# Designing a minibinder against a streptococcal DUF1934 protein

The target is a DUF1934 domain-containing protein from Streptococcus. Its binding site spans several strands and their neighbouring loops.

Target sequence: MKLQLTNHIRFGDETEIIQEIHDCEWREKGGYQYLIYQNTDKEKVVIKYNETELTMSRFSNPQSIMKFFAGKKVLIALPTPMGVQQFLTDTSHYHLDCSCQKLDLHYHLLQAQTEMLFASYHLELSWD

The starting binder has 63 residues, forming three helices and a tail: MRAYRRLKRRLIRRLRRVERRTKRSGAARKLLEMAENAKGNPSVLIKVYILAYLIYGVSIDFD

Structure prediction before any mutation:
Amino acid sequence: MKLQLTNHIRFGDETEIIQEIHDCEWREKGGYQYLIYQNTDKEKVVIKYNETELTMSRFSNPQSIMKFFAGKKVLIALPTPMGVQQFLTDTSHYHLDCSCQKLDLHYHLLQAQTEMLFASYHLELSWD
Amino acid sequence: MRAYRRLKRRLIRRLRRVERRTKRSGAARKLLEMAENAKGNPSVLIKVYILAYLIYGVSIDFD
């Protein structure tokens, strides 16, 4: 099974488009679906999702976790070598099409204390 | 050893690799410029790290 991730990122005056294709495993457990793959740094990544939420866990050292809820802001904490940084994921669009095996996720990443815009993301997942 | 200098060195090294891989994309060049010009400011360097992490998947293992 192949997972394609396409990410359109905007920060400041810059834009970037990143596309990745990985071998992945698909599983279902407890009302959630999972896409499990290894990134280019050979770190395990687990995408846990359903119709309203998605969690991306990256098993780096230390581990990082990104959480998203459709139409809501979610507090997350990202570790850095100089301390943990807090952000909000503000998800404006979340669309899961199980029959087409596609998921679209649009969010702003906001600084937690000020809610100032850090970056904007359109993430598109397609598997198989 | 200062955590700032260590992070800056490792981040610049990773961003130079990203810049080559992306054939000098404007975003990758901007992040590299920001890291090189951080002037001892940890907030700037942390911002560059988070952007590099989220855009390009760059992560740096903690010591």

Binder helix 3 lies across target F11, L78, F87, F118 and Y121. Helix 2 meets the acidic target residues E14 and E16, while helix 1 and the tail reach the target loop carrying P81 and M82. All structures and outcomes here are computed predictions, untested by experiment.

## The methionine loop and the acidic strand

Problem: Is P42M tolerated without loss of affinity?

Solution: No, predicted affinity falls. In helix 3, both proline and methionine rest against target M82. However, binder Y4 and L7 lose M82 while binder A3 picks it up, suggesting that the longer side chain disturbs how helix 1 meets this loop. The starting design remains the current lead.

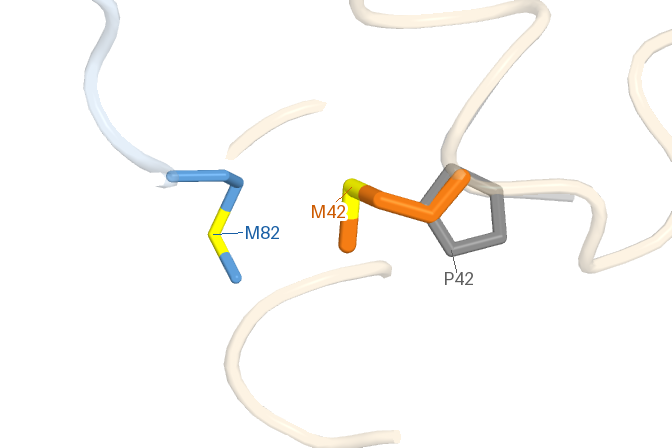
P42M beside target M82, with the old side chain gray, the new one orange and the target blue. Each close-up shows one of several predicted models, with close polar atoms joined by dashes; the text counts only contacts that most of the models share.

Problem: Would G26S hurt the binder's grip on the target?

Solution: No, it is predicted to improve it. Glycine in helix 2 only grazes target E14, whereas serine hydrogen-bonds to it. Binder Y53 also gains a backbone hydrogen bond to target R58. A small hydroxyl facing a carboxylate plausibly explains the gain, and G26S is carried forward.

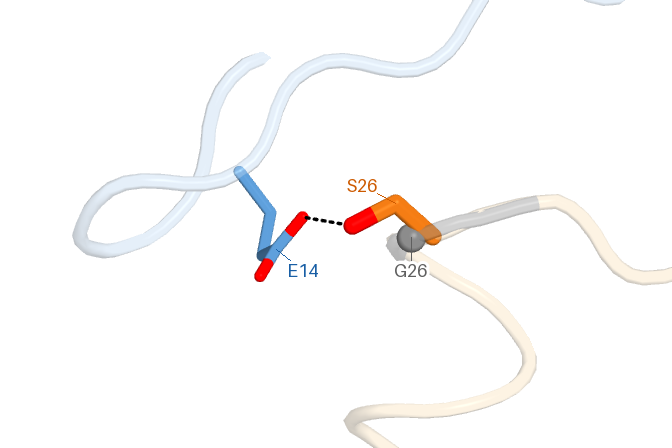
G26S beside target E14.

Problem: How does I55M compare with the current lead in affinity?

Solution: It is predicted to fall short. Isoleucine in helix 3 contacts target I9, F11, E16 and I18, and methionine keeps all but I18. A flexible, unbranched chain may fit this patch less snugly.

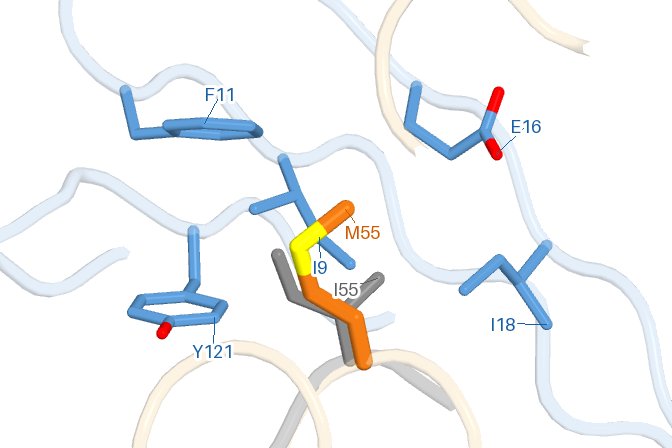
I55M among target I9, F11, E16, I18 and Y121.

Problem: Does L7F+S26G+A27S+S59T give better affinity than the current lead?

Solution: No, predicted affinity is far poorer. Binder F7 keeps target P81 and M82, S27 adds a hydrogen bond to target E16, and T59 retains one to target E43. Returning to glycine at 26 removes the bond to target E14. That loss probably contributes, though the other mutations may share the blame.

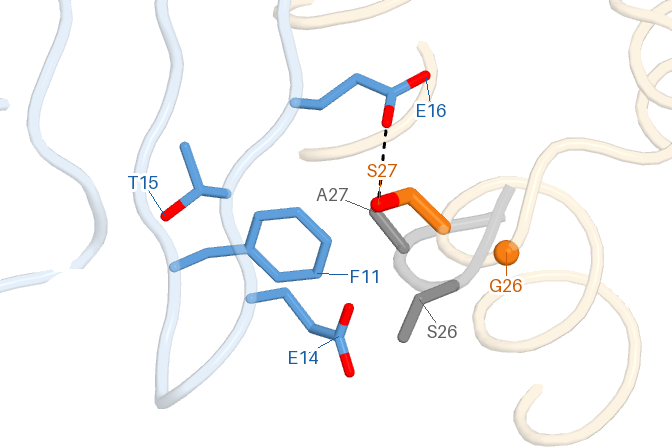
S26G+A27S near target F11, E14, T15 and E16.

Problem: What would you expect K30R to do to binding strength?

Solution: Probably nothing, according to the prediction. Lysine and arginine both lie against target E14 from helix 2, offering a long, positive side chain to an acidic neighbour. The current lead keeps lysine.

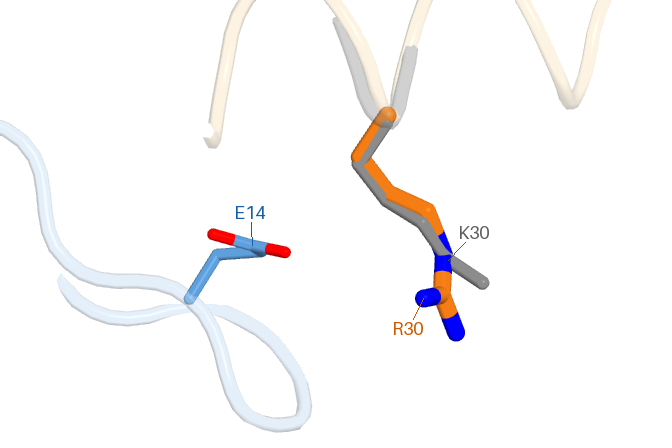
K30R beside target E14.

## The tail and the face of the sheet

Problem: What does S59T do to affinity?

Solution: It lowers predicted affinity. Serine in the tail hydrogen-bonds to target E43, but threonine here only brushes target E43, R58 and S60. Binder Y53 loses its bond to target S60, and binder I55 loses target I18. The added methyl may shift the local fit, although threonine does reach E43 in the earlier combination.

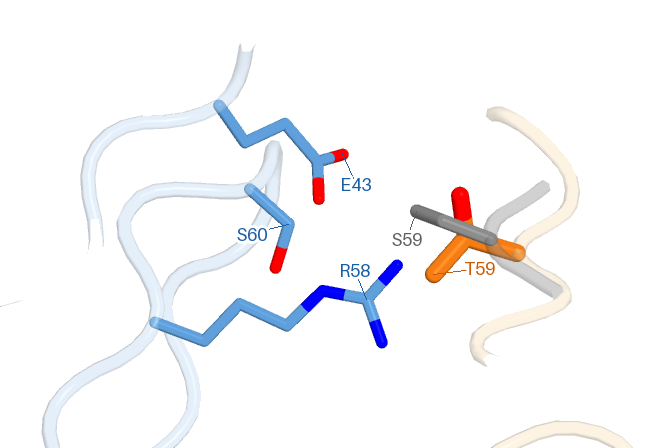
S59T near target E43, R58 and S60.

Problem: Is L7Y+A27K+K30E+Y53F tolerated without loss of affinity?

Solution: No, predicted affinity drops sharply. The candidate cannot be placed reliably on the target, so only the old contacts offer clues. Lysine may crowd the space beside target F11 and E16, glutamate may repel target E14, and phenylalanine lacks the hydroxyl of binder Y53, a residue that bonds to target S60 and S64.

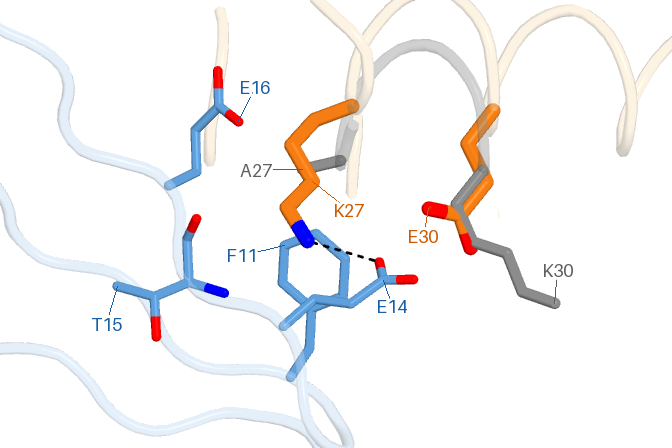
A27K+K30E with target F11, E14, T15 and E16.

Problem: Would R24H weaken the binder's hold?

Solution: No, binding is expected to hold steady. This position lies in the loop between helices 1 and 2, where neither side chain makes lasting contact with the target. The current lead is unchanged.

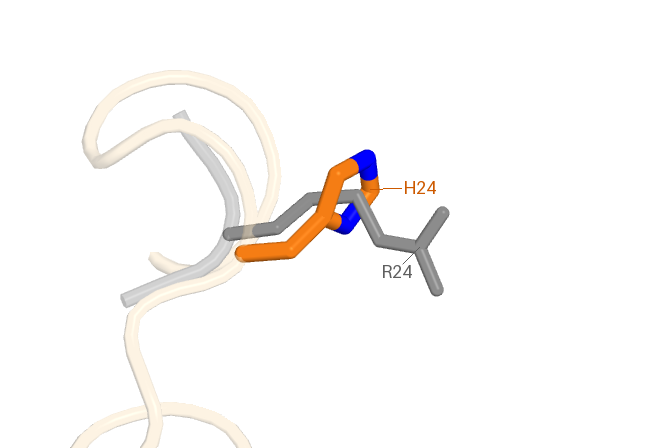
R24H, with no target residue near enough to draw.

Problem: How does I46Q+K47L+I55V+S59K compare with the current lead?

Solution: Its predicted affinity falls far short. In helix 3, Q46 adds a hydrogen bond to target T80, L47 stays on target F118, and the shorter V55 loses target I18. In the tail, K59 gives up the bond to target E43 and lies against target S60 and the like-charged R58. Binder I50 also loses target L78. Thinner packing and repulsion are plausible causes, but neither is isolated.

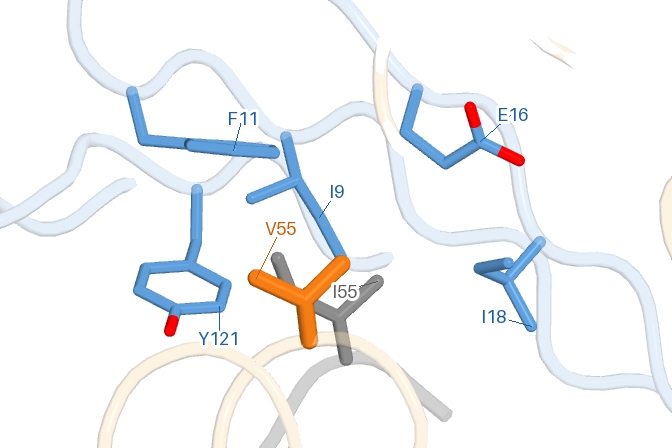
I55V among target I9, F11, E16, I18 and Y121.

Problem: Does S25G+Y53F+L54F+Y56E improve on the current lead's affinity?

Solution: No, predicted affinity is much poorer, and no dependable bound arrangement emerges. In the current lead, S25 and Y56 hydrogen-bond to target E16, and Y53 to target S60 and S64. The mutations strip those binder hydroxyls, put an acid near target E16 and add bulk at 54 in helix 3. Any of these could matter.

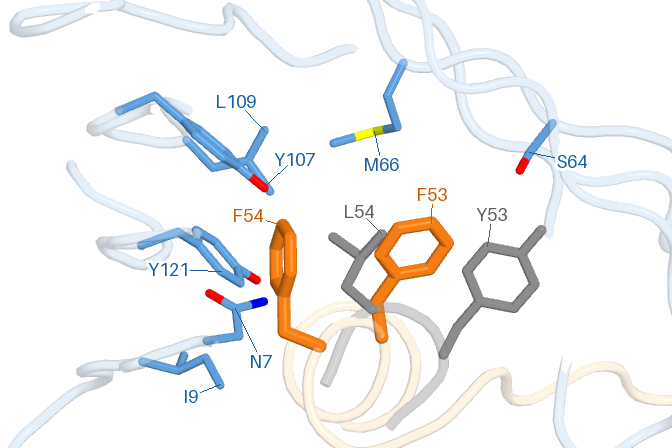
Y53F+L54F laid onto the earlier design's pose, near target S64, M66, L109 and Y121.

Problem: What would you expect L54T to do to binding strength, if anything?

Solution: It is predicted to strengthen binding. Leucine sits against target M66, L78 and Y121. The smaller threonine keeps M66 and Y121 and hydrogen-bonds to the latter, suggesting that this largely hydrophobic spot welcomes a polar partner for its tyrosine.

Binder S59 gains a bond to target R58, while binder Y53 loses its bonds to target R58 and S60, and binder I55 loses target I18. Those lost contacts therefore appear dispensable. L54T joins G26S in the current lead.

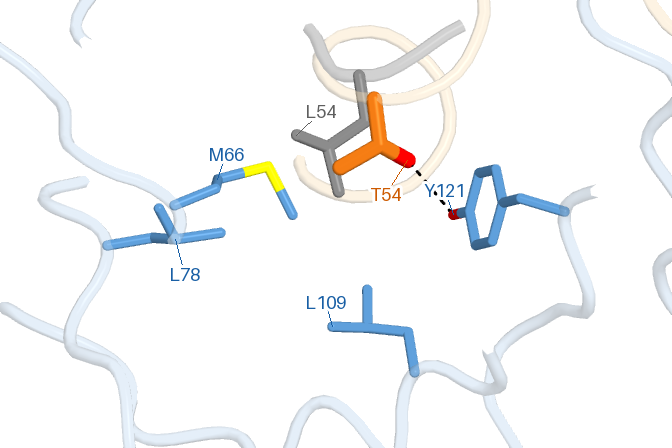
L54T among target M66, L78, L109 and Y121.

## The rim of the site and the helix 3 contacts

Problem: What does L7M do to affinity?

Solution: It leaves predicted affinity about the same. Both residues reach from helix 1 to target P81 and M82, so either hydrophobic chain seems adequate. Leucine stays.

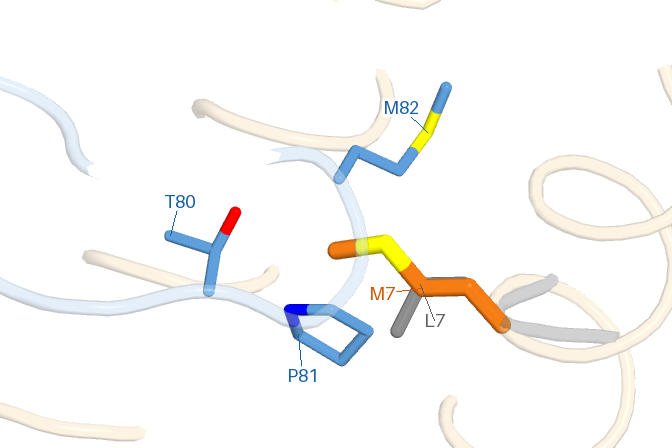
L7M near target T80, P81 and M82.

Problem: Is Y4F tolerated without loss of affinity?

Solution: Yes, with predicted affinity essentially unchanged. Either ring on helix 1 leans on target M82, which suggests that the hydroxyl adds little. The current lead keeps tyrosine.

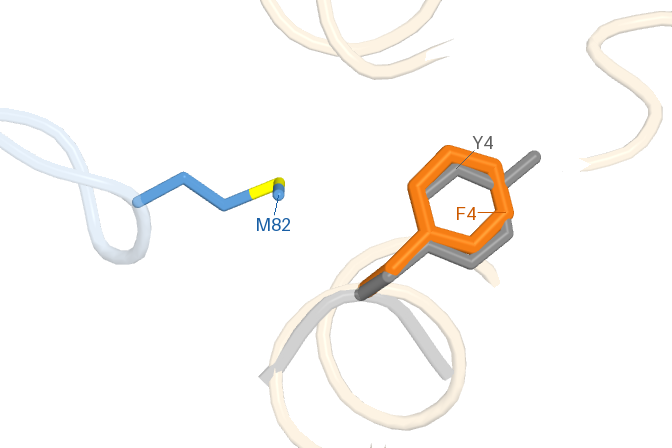
Y4F beside target M82.

Problem: Would S26Y hurt the binder's grip?

Solution: Yes, it is predicted to weaken binding greatly. Tyrosine lies against target E14 without making serine's hydrogen bond. Its hydroxyl probably sits too far from the backbone, and the ring may be awkward to accommodate. Serine, now favored over both glycine and tyrosine, stays.

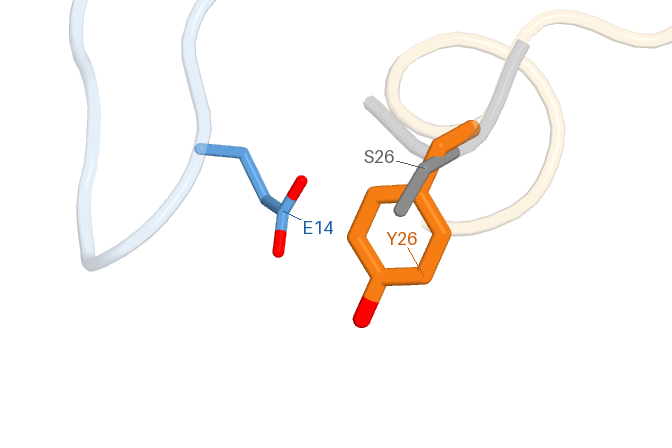
S26Y beside target E14.

Problem: How does Y49I+I55Y+S59Q+F62Q compare with the current lead?

Solution: It falls far short in predicted affinity. In helix 3, I49 loses target P81, and the bulky Y55 trades target E16 for I18 and Y121, while binder L51 loses target F11. The tail glutamines hydrogen-bond to target S60 and the backbones of target P62 and T80, but Q62 keeps little of phenylalanine's packing. The new bonds apparently fail to offset the combined disruption.

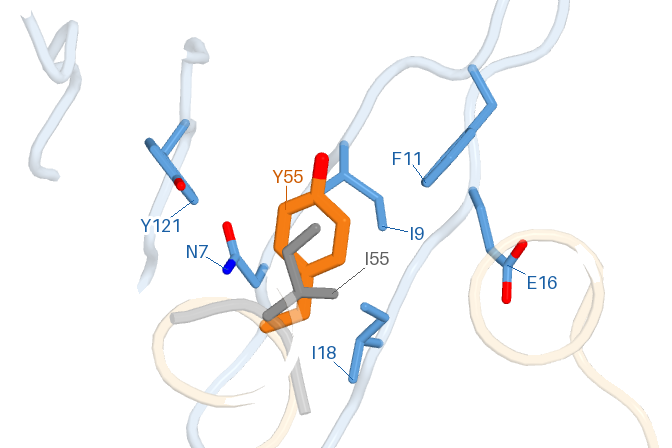
I55Y among target I9, F11, E16, I18 and Y121.

Problem: Does T22N+A27F+K47V+Y49F give better affinity than the current lead?

Solution: No, predicted affinity is poorer. Binder position 22 in helix 1 hardly reaches the target either way, V47 adds target F11, and F49 keeps target T80 and P81. Binder F27 spreads onto target E14 and T15, while the bond from binder S26 to E14 disappears and binder L31 and I55 lose target F11. Crowding by the new ring at 27 is possible, but it is not tested alone.

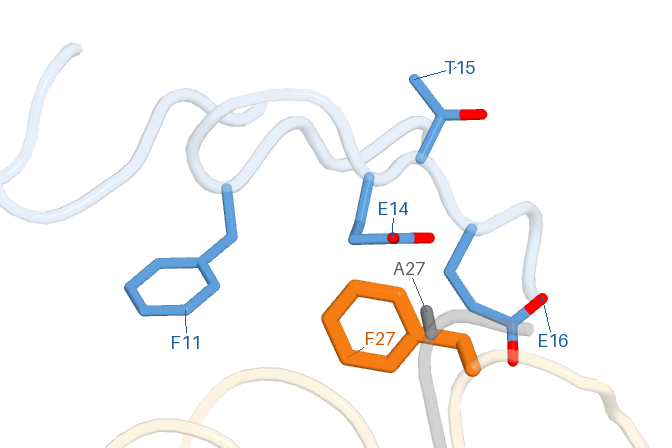
A27F against target F11, E14, T15 and E16.

Problem: What would you expect A3K+R24H+P42V+F62P to do to binding strength?

Solution: The prediction is stronger binding. In helix 1, lysine at 3 settles against target M82, which alanine scarcely reaches, as binder Y4 lets go of it. Binder V42 keeps target M82, and H24 still has no stable contact. In the tail, proline retains target P62 but gives up target P79, T80 and P81, and binder S59 loses its bond to target R58.

The contacts do not readily explain the gain. R24H is neutral alone in an earlier lead, and the other mutations are not separated. All four are carried forward.

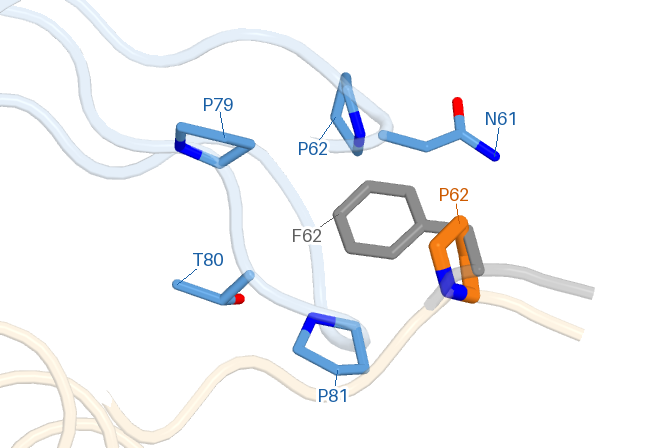
Binder F62P near target N61, P62, P79, T80 and P81.

## The whole interface

The best design is A3K+R24H+G26S+P42V+L54T+F62P. It has a confidently modelled interface and is predicted to bind far better than the start.

Final sequence: MRKYRRLKRRLIRRLRRVERRTKHSSAARKLLEMAENAKGNVSVLIKVYILAYTIYGVSIDPD

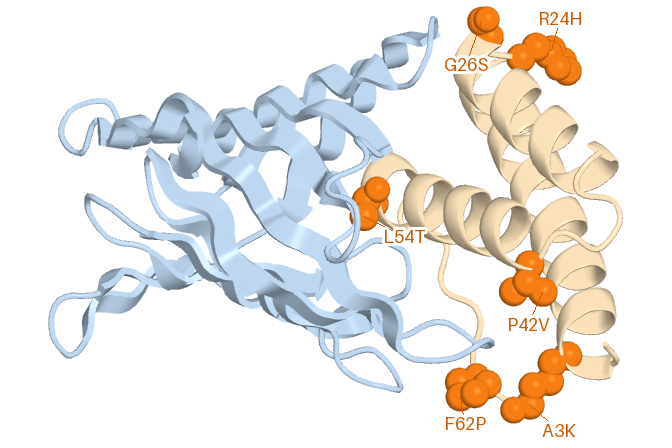
The final complex, with the target pale blue, the binder pale orange and side chains that differ from the start as orange spheres.

The predictions favor a largely hydrophobic helix 3, with binder I46, I50, L51 and I55 covering the surface from target M82 through F87 and F118 to F11. They also favor small hydroxyl side chains at two places: binder S26 facing target E14, and binder T54 facing target Y121. These are the only gains traced to single mutations.

Binder S25 and Y56 bond to target E16, and binder Y53 to target S64. Keeping these polar groups and a small residue at binder position 27 looks prudent, though that evidence comes from combined mutations. There is more freedom at binder positions 4 (tyrosine or phenylalanine), 7 (leucine or methionine), 24 (arginine or histidine) and 30 (lysine or arginine).

In the binder, the predictions disfavor tyrosine or glycine at 26, methionine at 42 or 55, and threonine at 59. They also disfavor combinations that add hydrogen bonds at the rim while disturbing the packing of helix 3.